Design review of a minibinder against L-2,4-diaminobutyric acid acetyltransferase

The site on this Tepidicaulis enzyme poses a mixed chemical problem. A helix presents a tryptophan and several lysines, a neighbouring strand offers backbone hydrogen bonds, and glutamates lie nearby. A binder has to cover the nonpolar surface while accommodating both signs of charge. All structures and outcomes here were computed, not measured.

Target sequence: MAQAKPIDSRKESPADDGLVLRAPTAEDGYRVHDLIANCKPLDENSLYCNLLQCSDFQDTCAIAEKDGEVIGFLSGYCPPKKPDTFFVWQVAVSEKARGLGLARRMMLDIVSRHKDVKFIEATITEDNEASWALFKGTAKKLGTEFQSFPRFDRERHFNGRHDSEFAIKIGPFAVQ

Starting binder: GPMTMPEVARRAKKYLGAEEVYGVRETSLKPDENVTDAQAFRNDDETYEVTFRRKGETEPSRATVTMRALR

Predicted starting complex, target first:
């Protein structure tokens, strides 16, 4: 069987589009909060949650910045019980930055910093077609497996308060 | 339009006569750095490995189904 293409840890941003991909710092927290507030229908987190993401979790988050403006944010973490897995928590991209592939670029930027990561996971509601295309497209670009299974059920876990969330799992792959 | 993995699972459940579908895995991938998300989401000839259980069985079964069989 063909092996998945390794993620190149020497990844480089396109030099001339003025885009900077980087880990956040605490000083980014309010700009991340504002970005998310302007990305309807994305659920907002508290400012304090965004501050923790930009500090304690900074090594598994990414900011896309252009001309001093935060235009993208991806948050995630490596679950303590699955340290070889990067879990994507939330992806926010400014409407004016659509079409630049920022979601995938931020995701792979984070993973490139963690040589022990072999899987990407997320949960998605069924009707979020853009997310299904993003994650399946990422698996296809890497030439690796794409799995899905129910994770959080509308009734059993959300008590009717939220549509079911389905897990996706991309991998295995290697970071070089 | 494209079919999401939960819809694949529901159709596979009916197609296989399963009591429960535990998950779906897309098979037969190869790297394609140039594929767009729209092209990747296209699913005319995709195959899936479905993990499922029949009524009365305690062990999961696996079967391969094609997108074409499920449409």
């Amino acid at each position: 069987m063909a092996q998945a293409k390794p993620i190149d840890s020497r990844k480089e941003s396109p030099a001339d589009d003025g885009l900077v991909l980087r880990a956040p710092t605490a000083e980014d927290g309010y700009r991340v909060h504002d970005l998310i507030a302007n990305c309807k229908p994305l659920d907002e987190n508290s400012l304090y949650c965004n501050l923790l993401q930009c500090s304690d979790f900074q090594d598994t988050c990414a900011i896309a910045e252009k001309d001093g403006e935060v235009i993208g944010f991806l948050s995630g973490y490596c679950p303590p019980k699955k340290p070889d897995t990067f879990f994507v928590w939330q992806v926010a991209v400014s409407e004016k930055a659509r079409g630049l592939g920022l979601a995938r670029r931020m995701m792979l930027d984070i993973v490139s910093r963690h040589k022990d990561v072999k899987f990407i996971e997320a949960t998605i509601t069924e009707d979020n077609e853009a997310s299904w295309a993003l994650f399946k497209g990422t698996a296809k670009k890497l030439g690796t497996e794409f799995q899905s299974f129910p994770r959080f059920d509308r009734e059993r876990h959300f008590n009717g308060r939220h549509d079911s969330e389905f897990a996706i799992k991309i991998g295995p792959f290697a970071v070089q | 339009g494209p079919m999401t993995m939960p819809e694949v699972a529901r159709r596979a459940k009916k197609y296989l006569g399963a009591e429960e579908v535990y998950g779906v895995r897309e098979t037969s991938l190869k790297p394609d750095e140039n594929v767009t998300d729209a092209q990747a989401f296209r699913n005319d000839d995709e195959t899936y490995e479905v993990t499922f259980r029949r009524k009365g069985e305690t062990e999961p079964s696996r079967a391969t189904v094609t997108m074409r069989a499920l449409r």

Residues belong to the binder unless assigned to the target. Each variant was built on the best design so far, the incumbent, and compared with it.

The first variant combined Gly1 to Ser, Thr27 to Pro and Tyr48 to Phe. Only Tyr48 had reached the target, grazing its Lys136. With these mutations, predicted binding was weakened. Pro27 brushed target Glu145, but loop residues Glu33 and Val35 lost contacts with target Lys141, perhaps because proline constrained the loop.

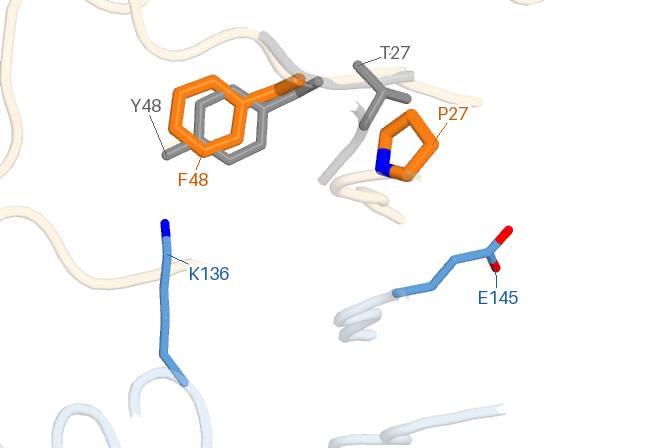
Thr27 to Pro and Tyr48 to Phe near target Lys136 and Glu145, with old side chains gray, new ones orange and target residues blue. Each close-up shows one of several predicted models, with close polar atoms joined by dashes; a bond that most other predictions lack is treated as absent in the text.

Next came Thr4 to Lys, Lys30 to Leu and Asp32 to Trp. Thr4 had rested on target Trp132, Lys30 had skimmed target Lys140 and Gly143, and Asp32 had shared a backbone hydrogen bond with that lysine. The binder showed a large loss of predicted affinity. No reliable pose emerged; a bulky indole may not suit the loop at position 32.

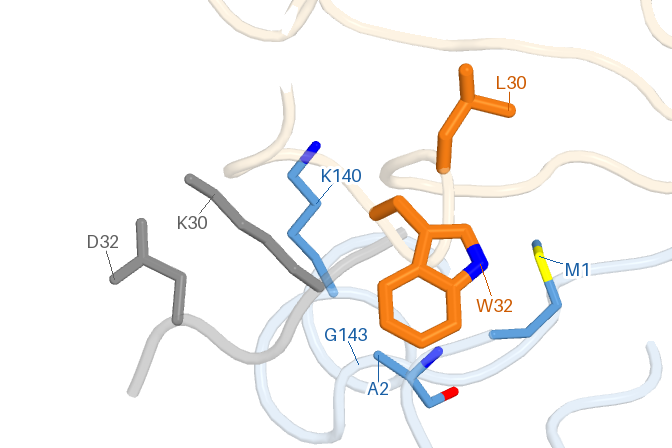
Asp32 to Trp and Lys30 to Leu, overlaid on the earlier pose near target Lys140 and Gly143.

Gly23 to Ile, Leu29 to Phe and Glu33 to Gln followed. Gly23 had lain lightly against the target strand and Leu29 near target Ala139 and Lys140, while Glu33 had formed a salt bridge with target Lys5. Modelled recognition was far poorer. The binder could not be placed with confidence, possibly owing to added bulk or the lost charge.

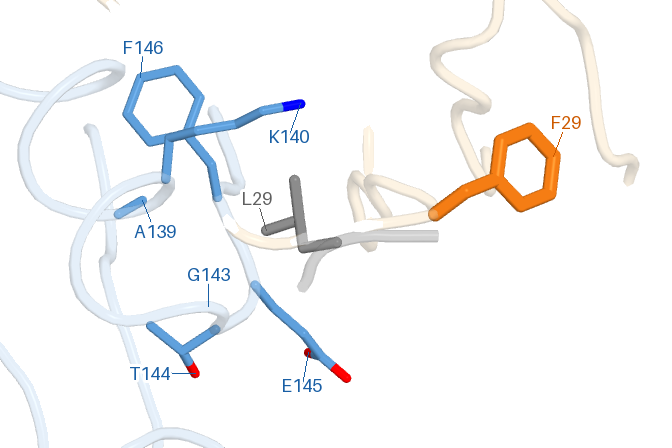
Leu29 to Phe, overlaid on the earlier pose near target Ala139, Lys140 and Phe146.

Another variant carried Pro6 to Gln, Arg25 to Tyr and Asp37 to Gln. Pro6 had packed against target Glu126, Trp132 and Phe166; Arg25 and Asp37 had paired with target Glu145 and Arg104, respectively. Predicted affinity was severely compromised. The pose was uncertain, plausibly because salt bridges and proline packing were given up together.

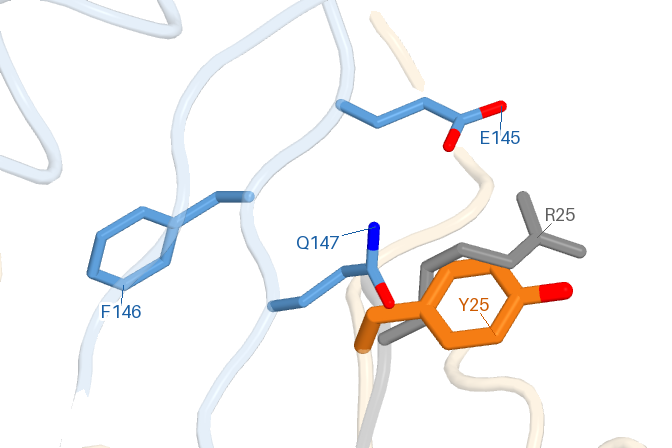
Arg25 to Tyr, overlaid on the earlier pose beside target Glu145, Phe146 and Gln147.

Thr4 to Ile and Pro6 to Arg altered the residues against target Trp132, while Glu26 to Tyr replaced a salt-bridge partner of target Lys136. The result was predicted to be a weaker binder. Ile4 touched target Trp132 and Lys136, and Tyr26 leaned on target Lys140. Arg6 paired with target Glu126, but Arg10 lost its own bridge there, suggesting that the new arginine merely displaced it while abandoning the aromatic packing.

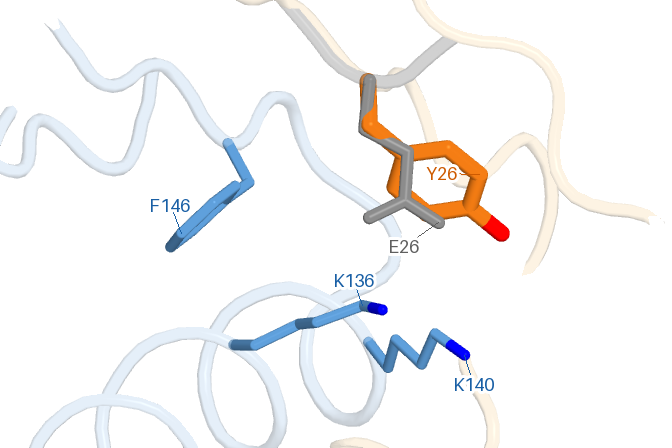
Glu26 to Tyr with target Lys136, Lys140 and Phe146.

Glu26 to Gln, Ala40 to Val and Phe41 to Tyr all faced the target helix, where Glu26 had bridged to Lys136, Ala40 had made glancing contact and Phe41 had covered Trp132 and Ala133. The computed outcome was a loss in affinity. Val40 met target Lys136 and Tyr41 hydrogen-bonded to the backbone of target Ala133, which apparently did not repay the lost salt bridge and tryptophan contact.

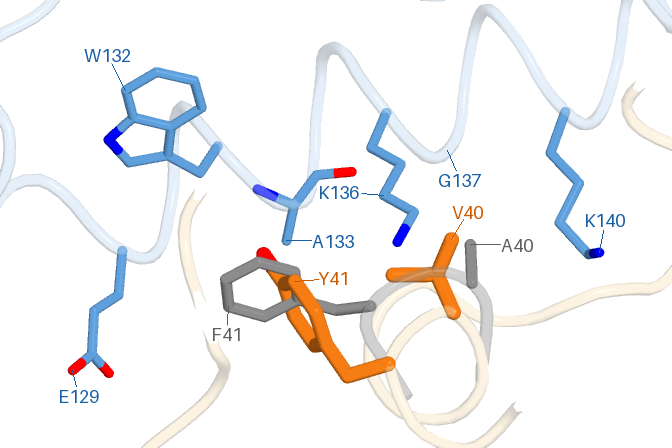
Phe41 to Tyr and Ala40 to Val beside target Trp132, Ala133 and Lys136.

Met5 to Asn was paired with Val35 to Glu. Met5 had spanned target Trp132 and strand residues Phe146 to Ser148; Val35 had sat against target Lys141. Once these were introduced, predicted binding was greatly weakened. No dependable pose remained, as might be expected when polar groups replace nonpolar packing.

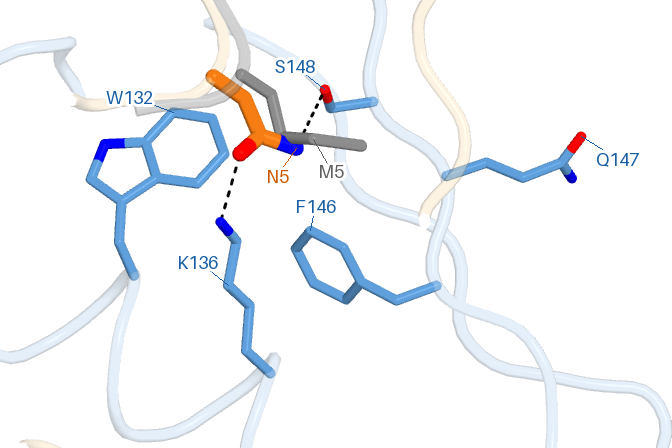
Met5 to Asn with target Trp132, Phe146, Gln147 and Ser148.

Thr4 to Ile returned with Arg42 to Gln. Thr4 had contacted target Trp132, whereas Arg42 had no persistent partner. This binder showed a gain in predicted affinity and became the incumbent. Ile4 packed against both target Trp132 and Glu126, and Asp37 gained a hydrogen bond to the backbone of target Gly101. A larger hydrophobic side chain plausibly covers the indole better, though neither mutation was tested alone.

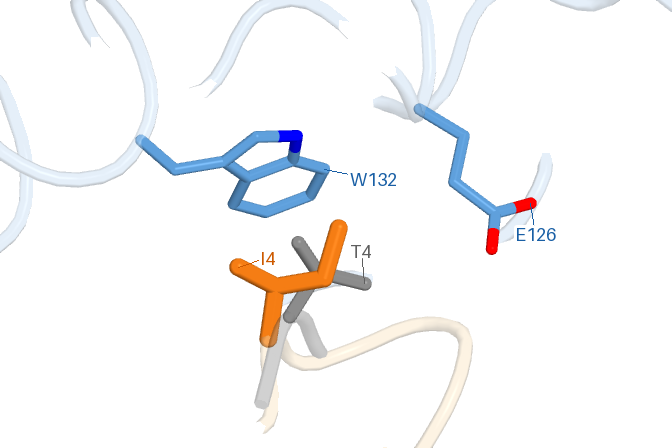
Thr4 to Ile with target Glu126 and Trp132.

Leu29 to Phe was then combined with Glu46 to Asp. In the new incumbent, Leu29 nestled against target Lys136, Ala139 and Lys140, and Glu46 paired with target Lys136. Modelled recognition was much poorer. The pose shifted, Phe29 moved to target Glu145, and Asp46 bridged to both lysines. The ring may have been too large for the leucine's niche.

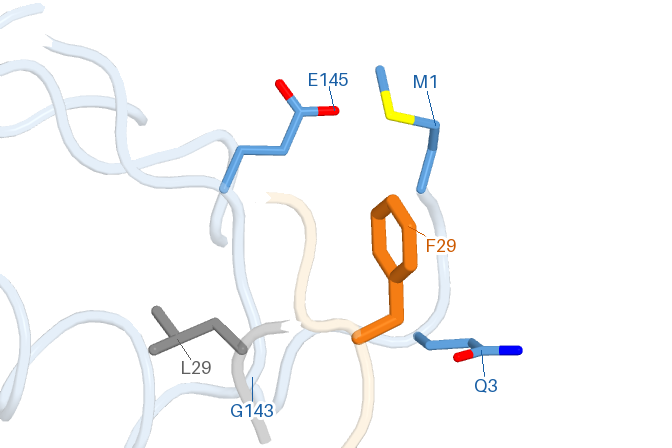
Leu29 to Phe near target Gly143 and Glu145, with the old binder overlaid on the new pose.

Glu26 to Asp shortened the acid paired with target Lys136, and Tyr48 to Phe changed a residue now without steady target contact. Predicted affinity was roughly conserved, and the incumbent stayed. Asp26 lost the salt bridge but kept the backbone hydrogen bond to target Phe146, while Thr27 settled against target Glu145. That bridge therefore seemed dispensable.

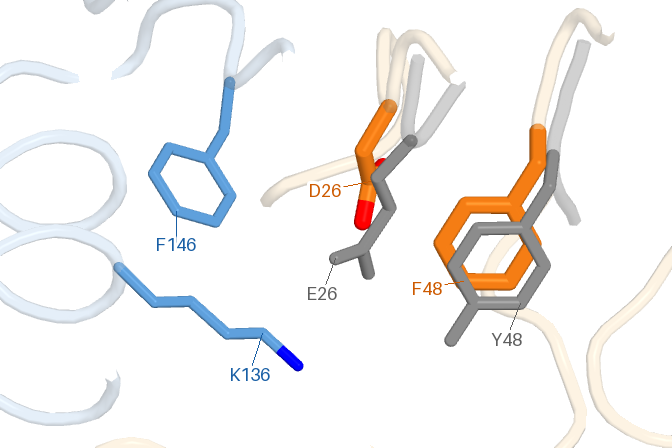
Glu26 to Asp and Tyr48 to Phe with target Lys136 and Phe146.

Pro6 to Val and Asp32 to Gly changed the proline against target Trp132 and Phe166 and the aspartate against target Lys140. The variant was predicted to be a far weaker binder. Its placement was unreliable; both mutations could have loosened the local backbone.

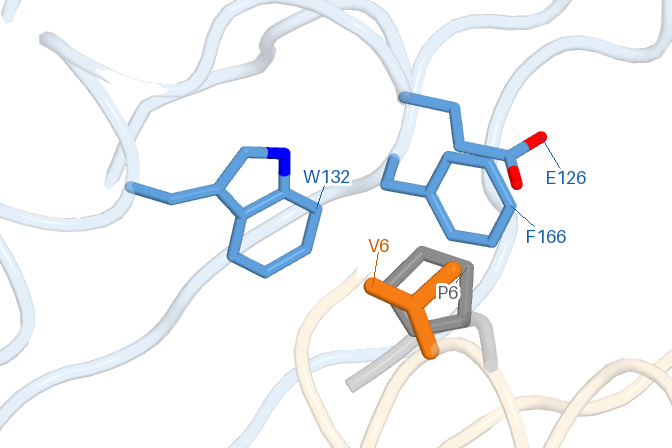
Pro6 to Val with target Glu126, Trp132 and Phe166.

Pro6 to Val was also tried with Val24 to Leu, whose original backbone hydrogen-bonded to target Ser148. The calculation gave a large loss in affinity. Again no trustworthy pose appeared, casting suspicion on the shared Val6, although leucine also favors strands less than valine does.

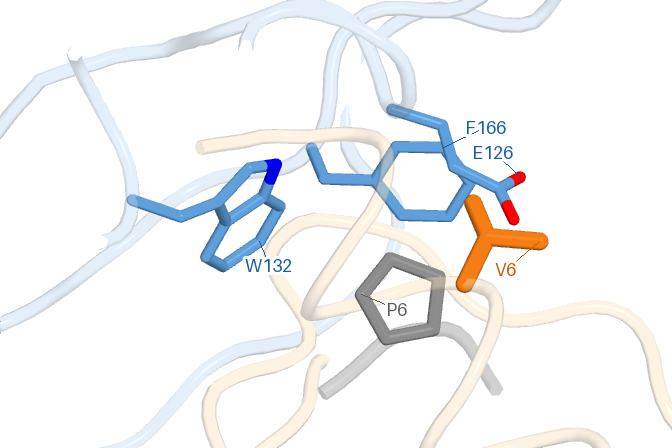
Pro6 to Val, overlaid on the earlier pose near target Glu126, Trp132 and Phe166.

Val24 to Ser accompanied Glu33 to Asp. Val24 had paired with the target strand, and Glu33 now only grazed target Lys141. With these changes, predicted binding was sharply weakened, leaving no convincing pose. The contacts do not explain this, since serine can make the same backbone bond.

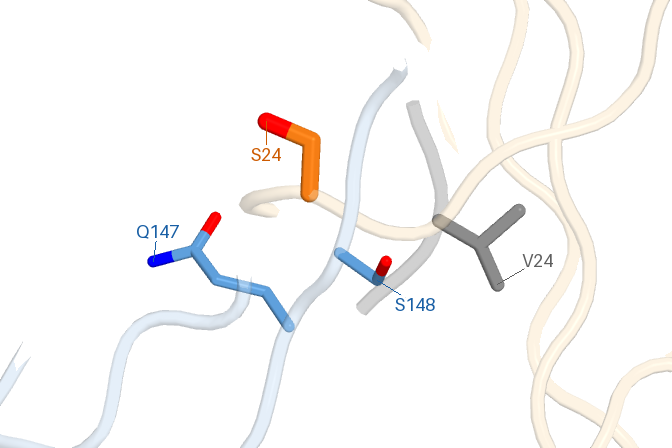
Val24 to Ser, overlaid on the earlier pose beside target Gln147 and Ser148.

Glu26 to Ser and Leu29 to Asp replaced the acid bridging to target Lys136 and the leucine lying against the target helix. The binder showed a steep loss of predicted affinity. It found no clear pose, perhaps because aspartate is costly to bury against target Ala139 and the lysines' hydrocarbon stems.

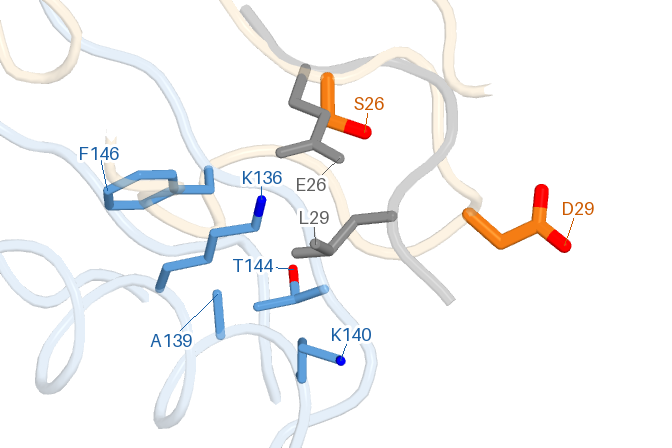
Leu29 to Asp and Glu26 to Ser, overlaid on the earlier pose near target Lys136, Ala139, Lys140 and Phe146.

Leu29 to Ala trimmed the same leucine, while Asp37 to Glu lengthened the residue bonded to target Gly101. Modelled recognition was far poorer. Ala29 scarcely reached target Lys140 and Thr144, Glu37 lay against target Ala133 and Leu134, and Asp32 and Val35 lost packing. Alanine was probably too small to anchor the loop.

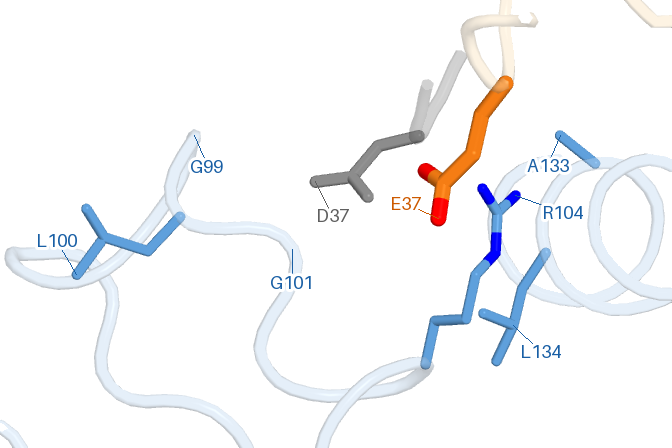
Asp37 to Glu among target Gly101, Arg104, Ala133 and Leu134.

Glu26 to Asp and Tyr48 to Phe were revisited with Gln39 to Ser. Glu26 had bridged to target Lys136, Tyr48 had no steady contact, and Gln39 had just brushed target Ala133. Predicted affinity was improved, and all three mutations were kept. Ser39 formed a backbone hydrogen bond to target Lys140, while Asp37 and Ala40 packed against target Ala133. Because the other two mutations together had been neutral, the serine made the difference in this background, perhaps by letting the loop approach the helix.

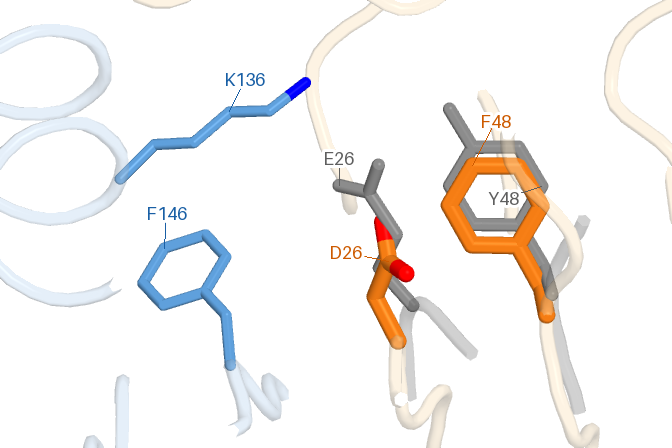
Glu26 to Asp and Tyr48 to Phe beside target Lys136 and Phe146.

This variant was the best overall, with a confidently modelled interface and predicted binding far better than the start. It carried Thr4 to Ile, Glu26 to Asp, Gln39 to Ser, Arg42 to Gln and Tyr48 to Phe.

Final binder: GPMIMPEVARRAKKYLGAEEVYGVRDTSLKPDENVTDASAFQNDDETFEVTFRRKGETEPSRATVTMRALR

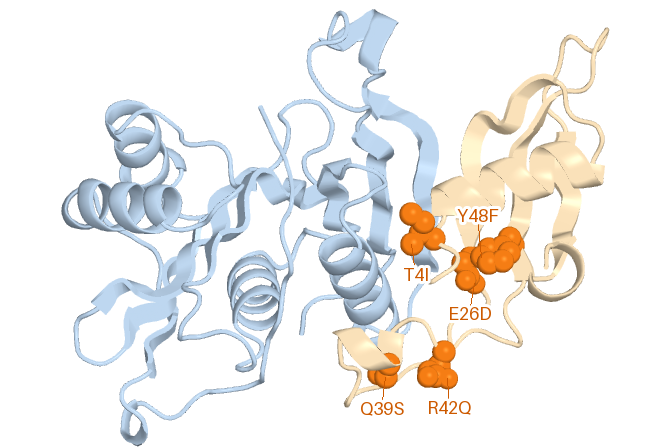
The final complex, with the target pale blue, the binder pale orange and mutated side chains as orange spheres.

The predictions favor nonpolar cover for target Trp132, supplied by Ile4, Met5, Pro6 and Phe41, and backbone pairing of Val24 and Asp26 with target Ser148 and Phe146. Along the target helix they favor a medium aliphatic side chain at position 29, Asp32 and Val35 against target Lys140 and Lys141, and a small serine at 39. The best design also kept Arg10, Arg25, Asp37 and Glu46 opposite target Glu126, Glu145, Arg104 and Lys136, respectively. Changes to avoid are replacing Pro6, Val24 or Asp32, making positions 5 or 35 polar, and enlarging, shrinking or charging Leu29, though each was tested only alongside other mutations.